# Tuning a nanobody against an archaeal YhbY family protein

The starting design is a nanobody (VHH) that lays its CDR3 along loops of the target and sets its CDR2 against a neighboring helix. The target is an archaeal RNA-binding protein of the YhbY family, or possibly one domain of it.

Target sequence: MSSVPDRVLKQAKSREFHPSVRIGKSGLTDTVIEEVVNQLKSRELVKVKMNKGLFEREQRSEVWSYIANETKSTLVLQRGNIGVLWRS

Starting design: QVQLQESGGGLEQAGDSLRLSCAASGLTFSTYGSGWFRQAPGKEREFVAYINWRSDFTYYTNSVKGRFTISRDNAKNTVYLQMNSLKPEDTAVYYCARSLRRGLILDSEGYAYWGQGTQVTVSS

Folding the sequences together gives this model.
């Protein structure tokens, strides 16, 4: 499968690219999933931030992959409690 | 009416295994996630494990990861919690729960249906 374009990776890493969706105490709710999907309709990239300590460190990558699957997007950056989702 | 019933609890020794079952009636569970929670005396009910509606994603609280396994059998409308390498700290009433939502729900308020609970006691 094709790799993520360099332009997308550069945008995902930009210091000016701020989180626009947060995942709080209730976890990955229908509302959060719907918000990510809605933002991806008008944006190629969405940055999501999880509250600290919400998910166990050892399972966090699995949770990010699950979020990508549920939102039908690609995880292009994962850094601790921050993830960037891409819809080409 | 949706009813959930846990079974399989009992008195075990540390290091033993135990399998809990949660049978459901009155609702098809093909579109909802399932969870297990537990409550020790004097403590708040805490999240233990989650399995999504497709059974292709599971999530566990850190203290049980690697020892407990959640699974489901949609034909029997039943969710299981396989508990291996039991510890005294696992002593609690275990509750199964079903969500009306498709997300990974960590708090108890996000679950619509609850069982009555089954006691698990682990002695050293």
């Amino acid at each position: 499968m094709s790799s993520v374009p360099d332009r997308v990776l550069k945008q995902a890493k930009s210091r000016e690219f701020h989180p626009s969706v947060r995942i709080g105490k209730s976890g990955l709710t229908d509302t959060v999933i719907e918000e990510v999907v809605n933002q991806l309709k008008s944006r190629e990239l969405v940055k999501v931030k999880m509250n600290k300590g919400l998910f166990e460190r050892e399972q966090r990558s699995e949770v990010w992959s699950y979020i990508a699957n549920e939102t039908k997007s690609t995880l292009v950056l994962q850094r601790g409690n921050i993830g960037v989702l891409w819809r080409s | 009416q949706v009813q959930l019933q846990e079974s399989g609890g009992g008195l075990e020794q540390a290091g033993d295994s135990l399998r809990l079952s949660c049978a459901a009636s009155g609702l098809t569970f093909s579109t909802y996630g399932s969870g297990w929670f537990r409550q020790a005396p004097g403590k708040e009910r805490e999240f233990v494990a989650y399995i999504n509606w497709r059974s292709d994603f599971t999530y566990y609280t850190n203290s049980v990861k690697g020892r407990f396994t959640i699974s489901r059998d949609n034909a029997k409308n039943t969710v299981y919690l396989q508990m291996n390498s039991l510890k005294p700290e696992d002593t609690a009433v275990y509750y199964c729960a079903r969500s009306l939502r498709r997300g990974l729900i960590l708090d108890s308020e996000g679950y619509a249906y609850w069982g009555q609970g089954t006691q698990v006691t682990v002695s050293s």

The structures here are modeled, so every effect on binding is a prediction, not a measurement. Residues are numbered sequentially along each chain, without an antibody numbering scheme. Each step makes one replacement in the binder and is compared with the parent, the best design so far.

## L106V

L106, in CDR3, rests on the target's G27, L54 and F55 and makes a backbone hydrogen bond with S26. Will the shorter valine serve? The variant scores far below the parent and cannot be placed reliably. Valine probably falls short of the hydrophobic L54 and F55.

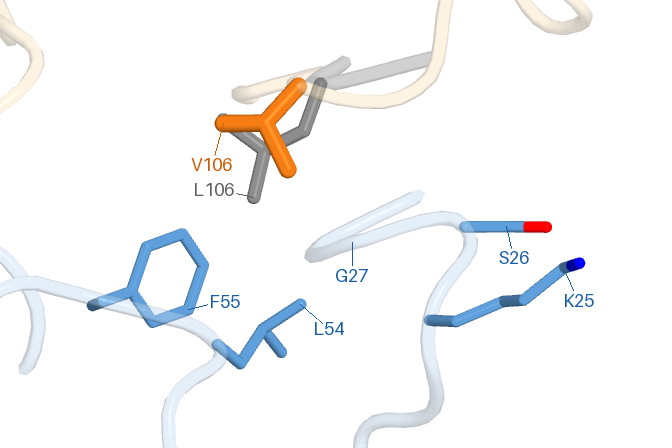
L106V beside target S26, G27, L54 and F55, with the old side chain gray, the new one orange and the target's residues blue. Each close-up shows one of several predicted models, with close polar atoms joined by dashes; some don't hold up in repeat predictions, and the text doesn't count them.

## L104P

L104, also in CDR3, lies against the target's F55 and V63 and pairs backbones with L28. What happens with proline? Predicted affinity falls sharply, and no dependable binding arrangement emerges. Proline's ring may both constrain the loop and lack leucine's reach.

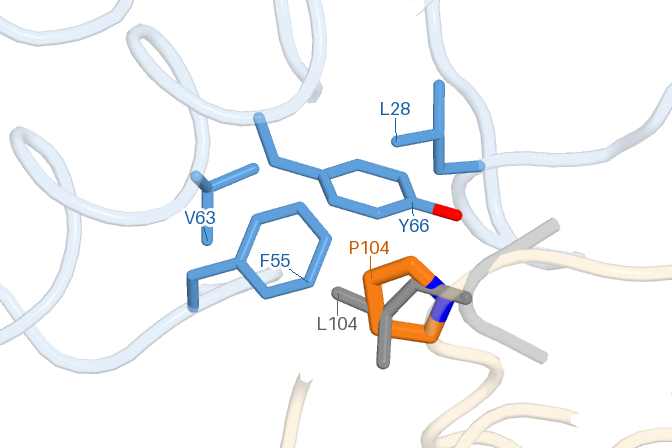
L104P with target L28, F55, V63 and Y66.

## R101Q

R101, in CDR3, forms a salt bridge with the target's D30. How does neutral glutamine compare? It scores far above the parent and is carried forward. Q101 touches T29 and D30 and hydrogen-bonds to the backbone of D30. A snug polar fit seems to matter more here than a charge pair.

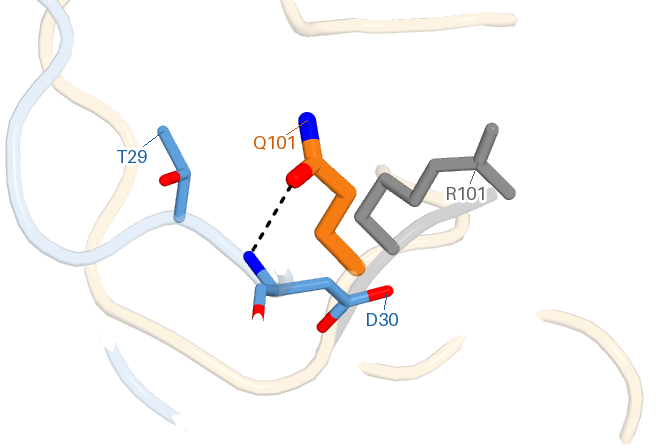
R101Q with target T29 and D30.

## D107Q

D107, in CDR3, sits against the target's S26. What does a longer, uncharged side chain do? This variant is expected to be a weaker binder. Q107 contacts K25 instead, and the binder's L106 loses its backbone bond to S26, suggesting that the extra length disturbs the alignment of the loops.

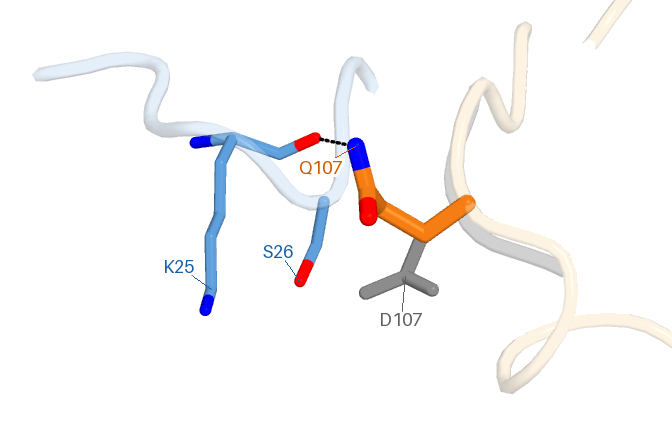
D107Q with target K25 and S26.

## Q101F

Q101 touches the target's T29 and D30, with a hydrogen bond to the latter's backbone. Can an aromatic ring take over? Predicted affinity falls a long way. F101 touches only D30, and the binder's D107 leaves S26. Phenylalanine's side chain cannot hydrogen-bond, which probably makes it a poor match for this polar spot.

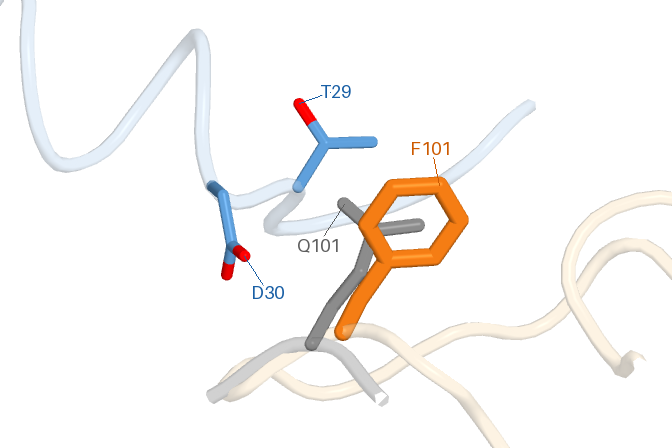
Q101F with target T29 and D30.

## F57Y

F57, in CDR2, lies across E62, V63 and Y66 of the target's helix. Does adding a hydroxyl matter? The variant scores far below the parent. Y57 keeps E62 and Y66 but loses V63, and the binder's N52 comes away from Y66. Accommodating the hydroxyl may push the ring out of its seat.

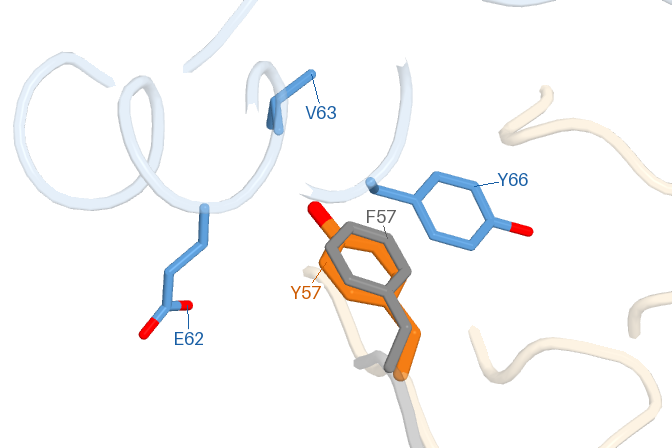
F57Y with target E62, V63 and Y66.

## L104R

L104 covers the target's F55 and V63, beside its backbone bond to L28. How does arginine fare there? It is expected to give a much weaker binder, and its placement on the target is uncertain. Burying a charge against these nonpolar residues is the likely cost.

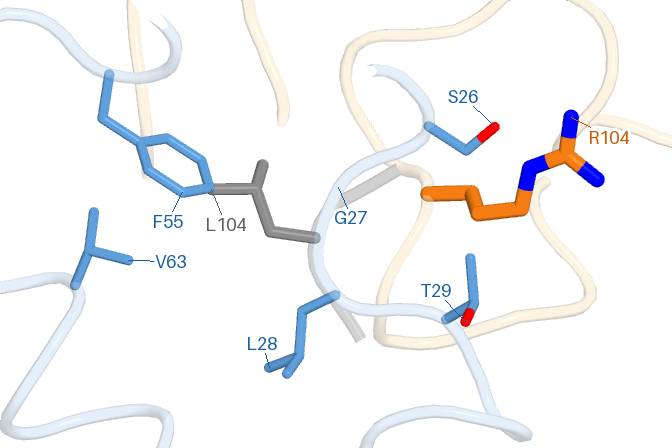
L104R, laid onto the parent's pose, with target L28, F55 and V63.

## L106I

L106 meets the target's G27, L54 and F55 and bonds to the backbone of S26. What about its isomer, isoleucine? Predicted affinity is about unchanged, and the parent stays. I106 retains L54 and F55, although it loses G27 and the backbone bond, and the binder's D107 leaves S26. Since valine fared badly in an earlier parent, reaching the hydrophobic pair may be what counts.

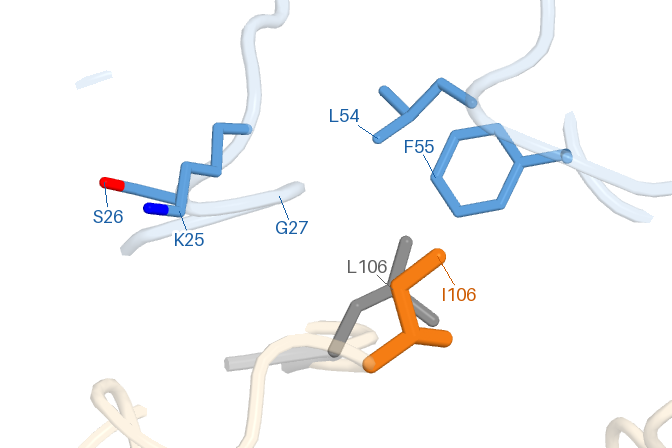
L106I with target S26, G27, L54 and F55.

## G103M

G103, in CDR3, only grazes the target's L28, D30, I33 and Y66. What comes of giving it a methionine side chain? The variant scores well below the parent, by a large margin. M103 presses on all those residues, plus T29 and E70, and the binder's N52 and L104 gain contacts with Y66 and L28. Meanwhile, binder F57 loses E62, R102 loses its backbone bond to Y66, and L104 loses V63. The added contacts apparently do not repay the rearrangement.

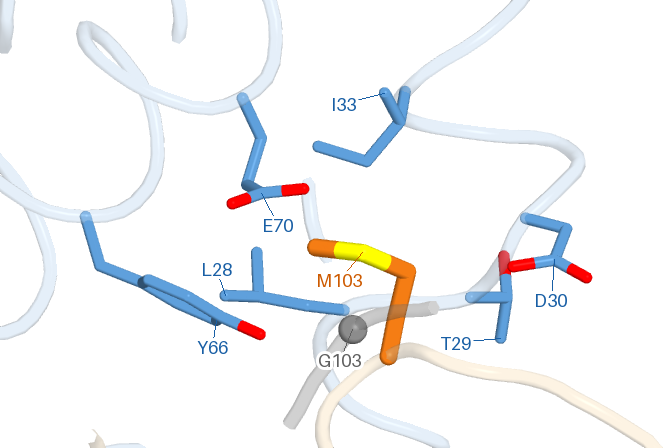
G103M with target L28, T29, D30, I33, Y66 and E70.

## L104P with Q101 present

L104 still touches the target's F55 and V63 and pairs with L28. Does proline behave differently in the current parent? Predicted affinity again falls steeply. This time the model places P104 against L28, F55 and Y66, with the backbone bond intact but V63 uncovered. The binder's L106 loses L54 and its bond to S26, and D107 leaves S26, so the distortion seems to spread along CDR3.

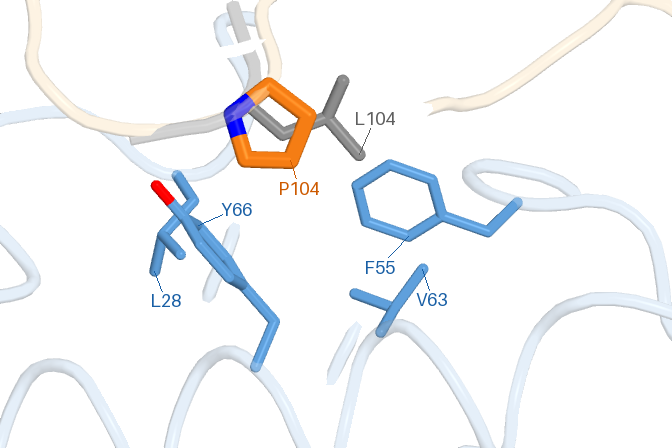
L104P with target L28, F55, V63 and Y66.

## R102Q

In this parent, CDR3's R102 forms a salt bridge with the target's D30, leans on I33, and bonds through its backbone to D30 and Y66. Does glutamine suit this position too? The variant is expected to be a weaker binder. Q102 preserves the backbone bonds but gives up the salt bridge and I33, so arginine's charge and length probably both help.

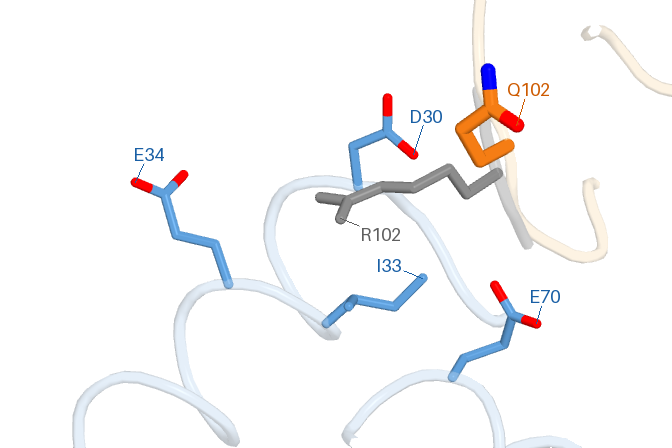
R102Q with target D30, I33, E34 and E70.

## F57I

F57 spans the target's E62, V63 and Y66. Can a branched hydrophobic residue stand in for the ring? Isoleucine scores far below the parent, and the model finds no convincing complex. Taken with tyrosine, this suggests that the helix calls for a flat, wholly nonpolar side chain.

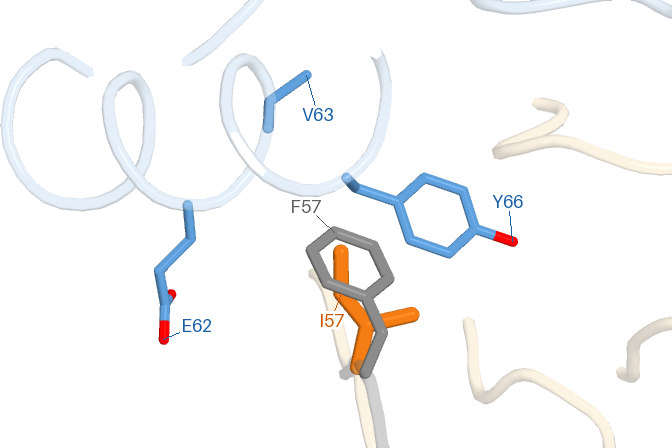
F57I with target E62, V63 and Y66.

## L104G

L104 meets the target's L28 with its backbone and F55 and V63 with its side chain. What if that side chain is removed? Predicted affinity falls greatly, leaving no trustworthy pose. Glycine presumably leaves the hydrophobic patch bare and makes the loop floppier.

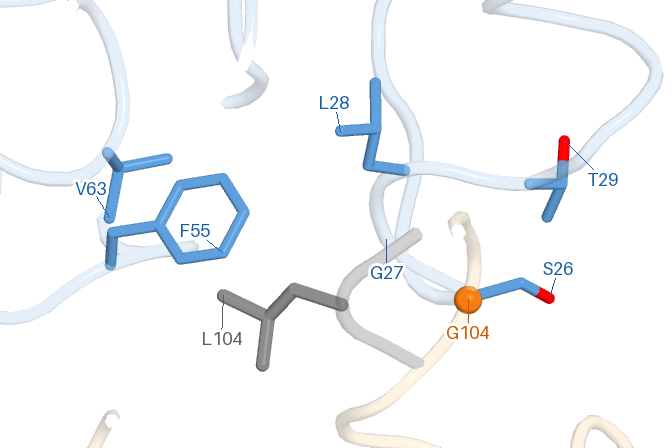
L104G, laid onto the parent's pose, with target L28, F55 and V63.

## Y59M

Y59, in CDR2, contacts the target's F55, E56, Q59 and V63 and hydrogen-bonds to the backbone of E56. How does methionine do? The design is expected to be a far weaker binder. M59 touches just F55 and Q59, and the binder's K65 loses Q59. Both the ring's breadth and its hydroxyl are probably missed.

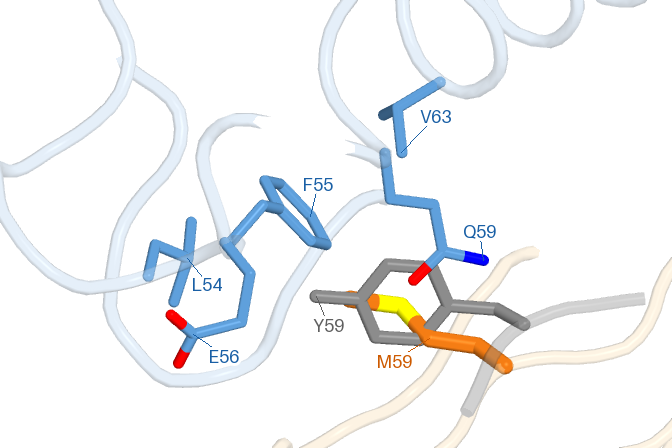
Y59M with target F55, E56, Q59 and V63.

## G103N

G103 has only light contact with the target's L28, D30, I33 and Y66. Is a small polar side chain a match? Asparagine scores far below the parent. N103 touches L28 and Y66 and hydrogen-bonds to D30 and Y66, while binder R102 loses its backbone bond to Y66 and L104 loses V63. The new bonds may not make up for putting an amide in a partly nonpolar site.

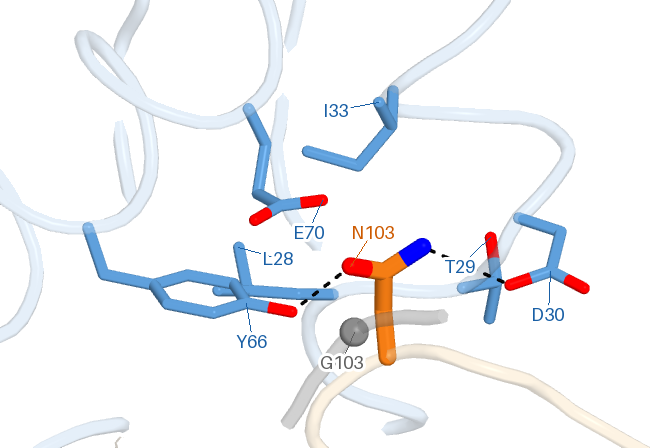
G103N with target L28, D30, I33 and Y66.

## G103Y

G103 leaves the space beside the target's L28, D30, I33 and Y66 largely empty. What does tyrosine do there? Predicted affinity rises, and this variant becomes the parent. Y103 fits against all of them and E70, and its backbone bonds to Y66. The binder's N52 gains a hydrogen bond to Y66 and L104 gains contact with L28, though D56 now lies near the like-charged E70.

As with methionine and asparagine, R102 loses its bond to Y66 and L104 loses V63, so those losses cannot alone explain the earlier results. A rigid ring may fill the space better, but the contacts do not fully account for the difference.

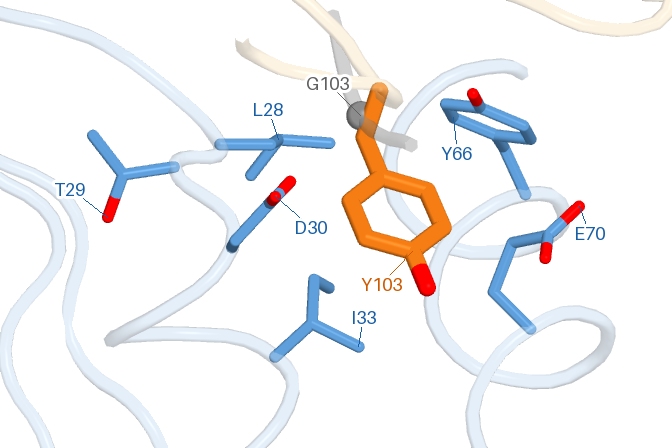
G103Y with target L28, D30, I33, Y66 and E70.

## Y59N

Y59 now rests on the target's F55, Q59 and V63, still bonded to the backbone of E56. Can asparagine supply what is needed? The variant scores far below the parent and has no well-defined position on the target. Asparagine is probably too short either to cover this surface or to reach E56.

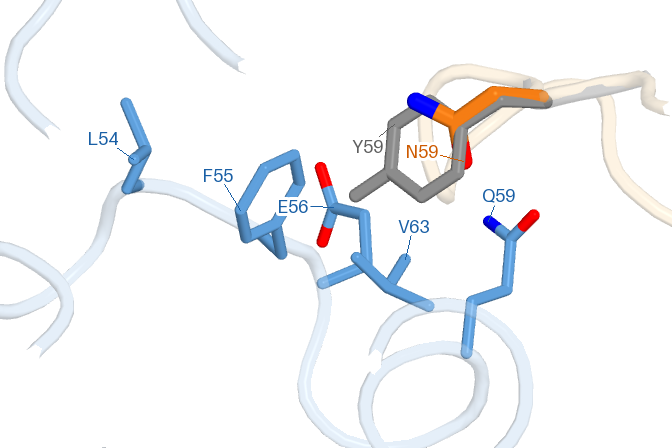
Y59N, laid onto the parent's pose, with target F55, E56, Q59 and V63.

## I105Y

I105, in CDR3, touches only the target's T29. How does a tyrosine fare at this position? It is expected to make a much weaker binder. Y105 reaches S26 as well as T29, but the nanobody shifts and its N52 loses all contact with Y66. The bulky ring seems to fit only by displacing the binder.

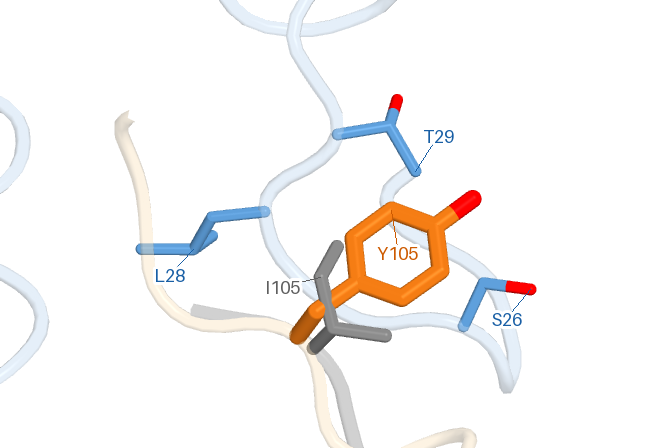
I105Y with target S26, L28 and T29.

## R54H

In this parent, CDR2's R54 forms a salt bridge with the target's E70. What changes with histidine? Predicted affinity falls, so arginine stays. H54 makes no consistent target contact, binder N52 no longer lies against Y66, and Y103 loses its backbone bond to Y66. Shorter and mostly neutral, histidine probably cannot hold this edge in place.

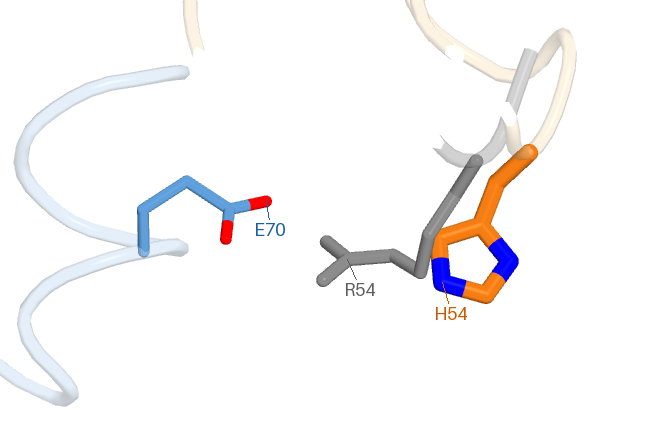
R54H with target E70.

## The design with R101Q+G103Y

The best design carries R101Q+G103Y. It scores far above the starting design, and its interface is modeled with confidence.

Final design: QVQLQESGGGLEQAGDSLRLSCAASGLTFSTYGSGWFRQAPGKEREFVAYINWRSDFTYYTNSVKGRFTISRDNAKNTVYLQMNSLKPEDTAVYYCARSLQRYLILDSEGYAYWGQGTQVTVSS

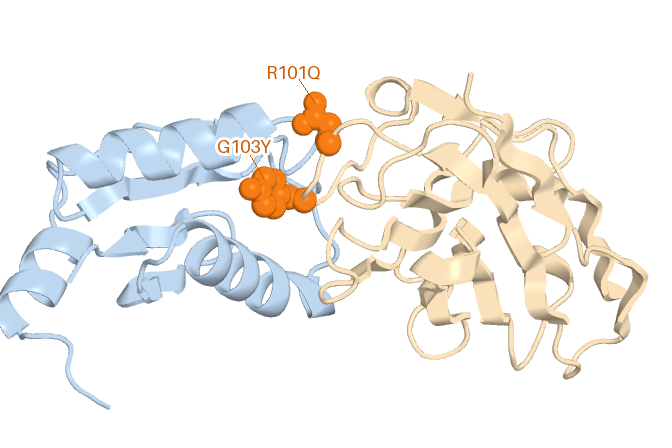
The whole final complex, with the target pale blue, the binder pale orange and the side chains that differ from the start as orange spheres.

## What the predictions favor

Along the target's S26 to L28 loop and the nearby L54 and F55, the predictions favor backbone pairing backed by hydrophobic side chains: leucine at binder position 104, and leucine or isoleucine at 106. Aspartate at 107 and isoleucine at 105 are preferred to the larger residues tried.

Around the target's D30, they favor glutamine at binder position 101 for a hydrogen bond and arginine at 102 for a salt bridge. Tyrosine at 103 fills the space among target L28, I33 and Y66. On the CDR2 side, they favor phenylalanine at 57 against target V63 and Y66, tyrosine at 59 reaching the backbone of E56, and arginine at 54 opposite E70.

The changes to avoid are proline, glycine or arginine at binder position 104, valine at 106, aromatic bulk at 101 or 105, methionine or asparagine at 59 or 103, and tyrosine or isoleucine at 57. In these models, extra contacts or a salt bridge are no guarantee of improvement, and the fit of each side chain to its own patch appears to matter more.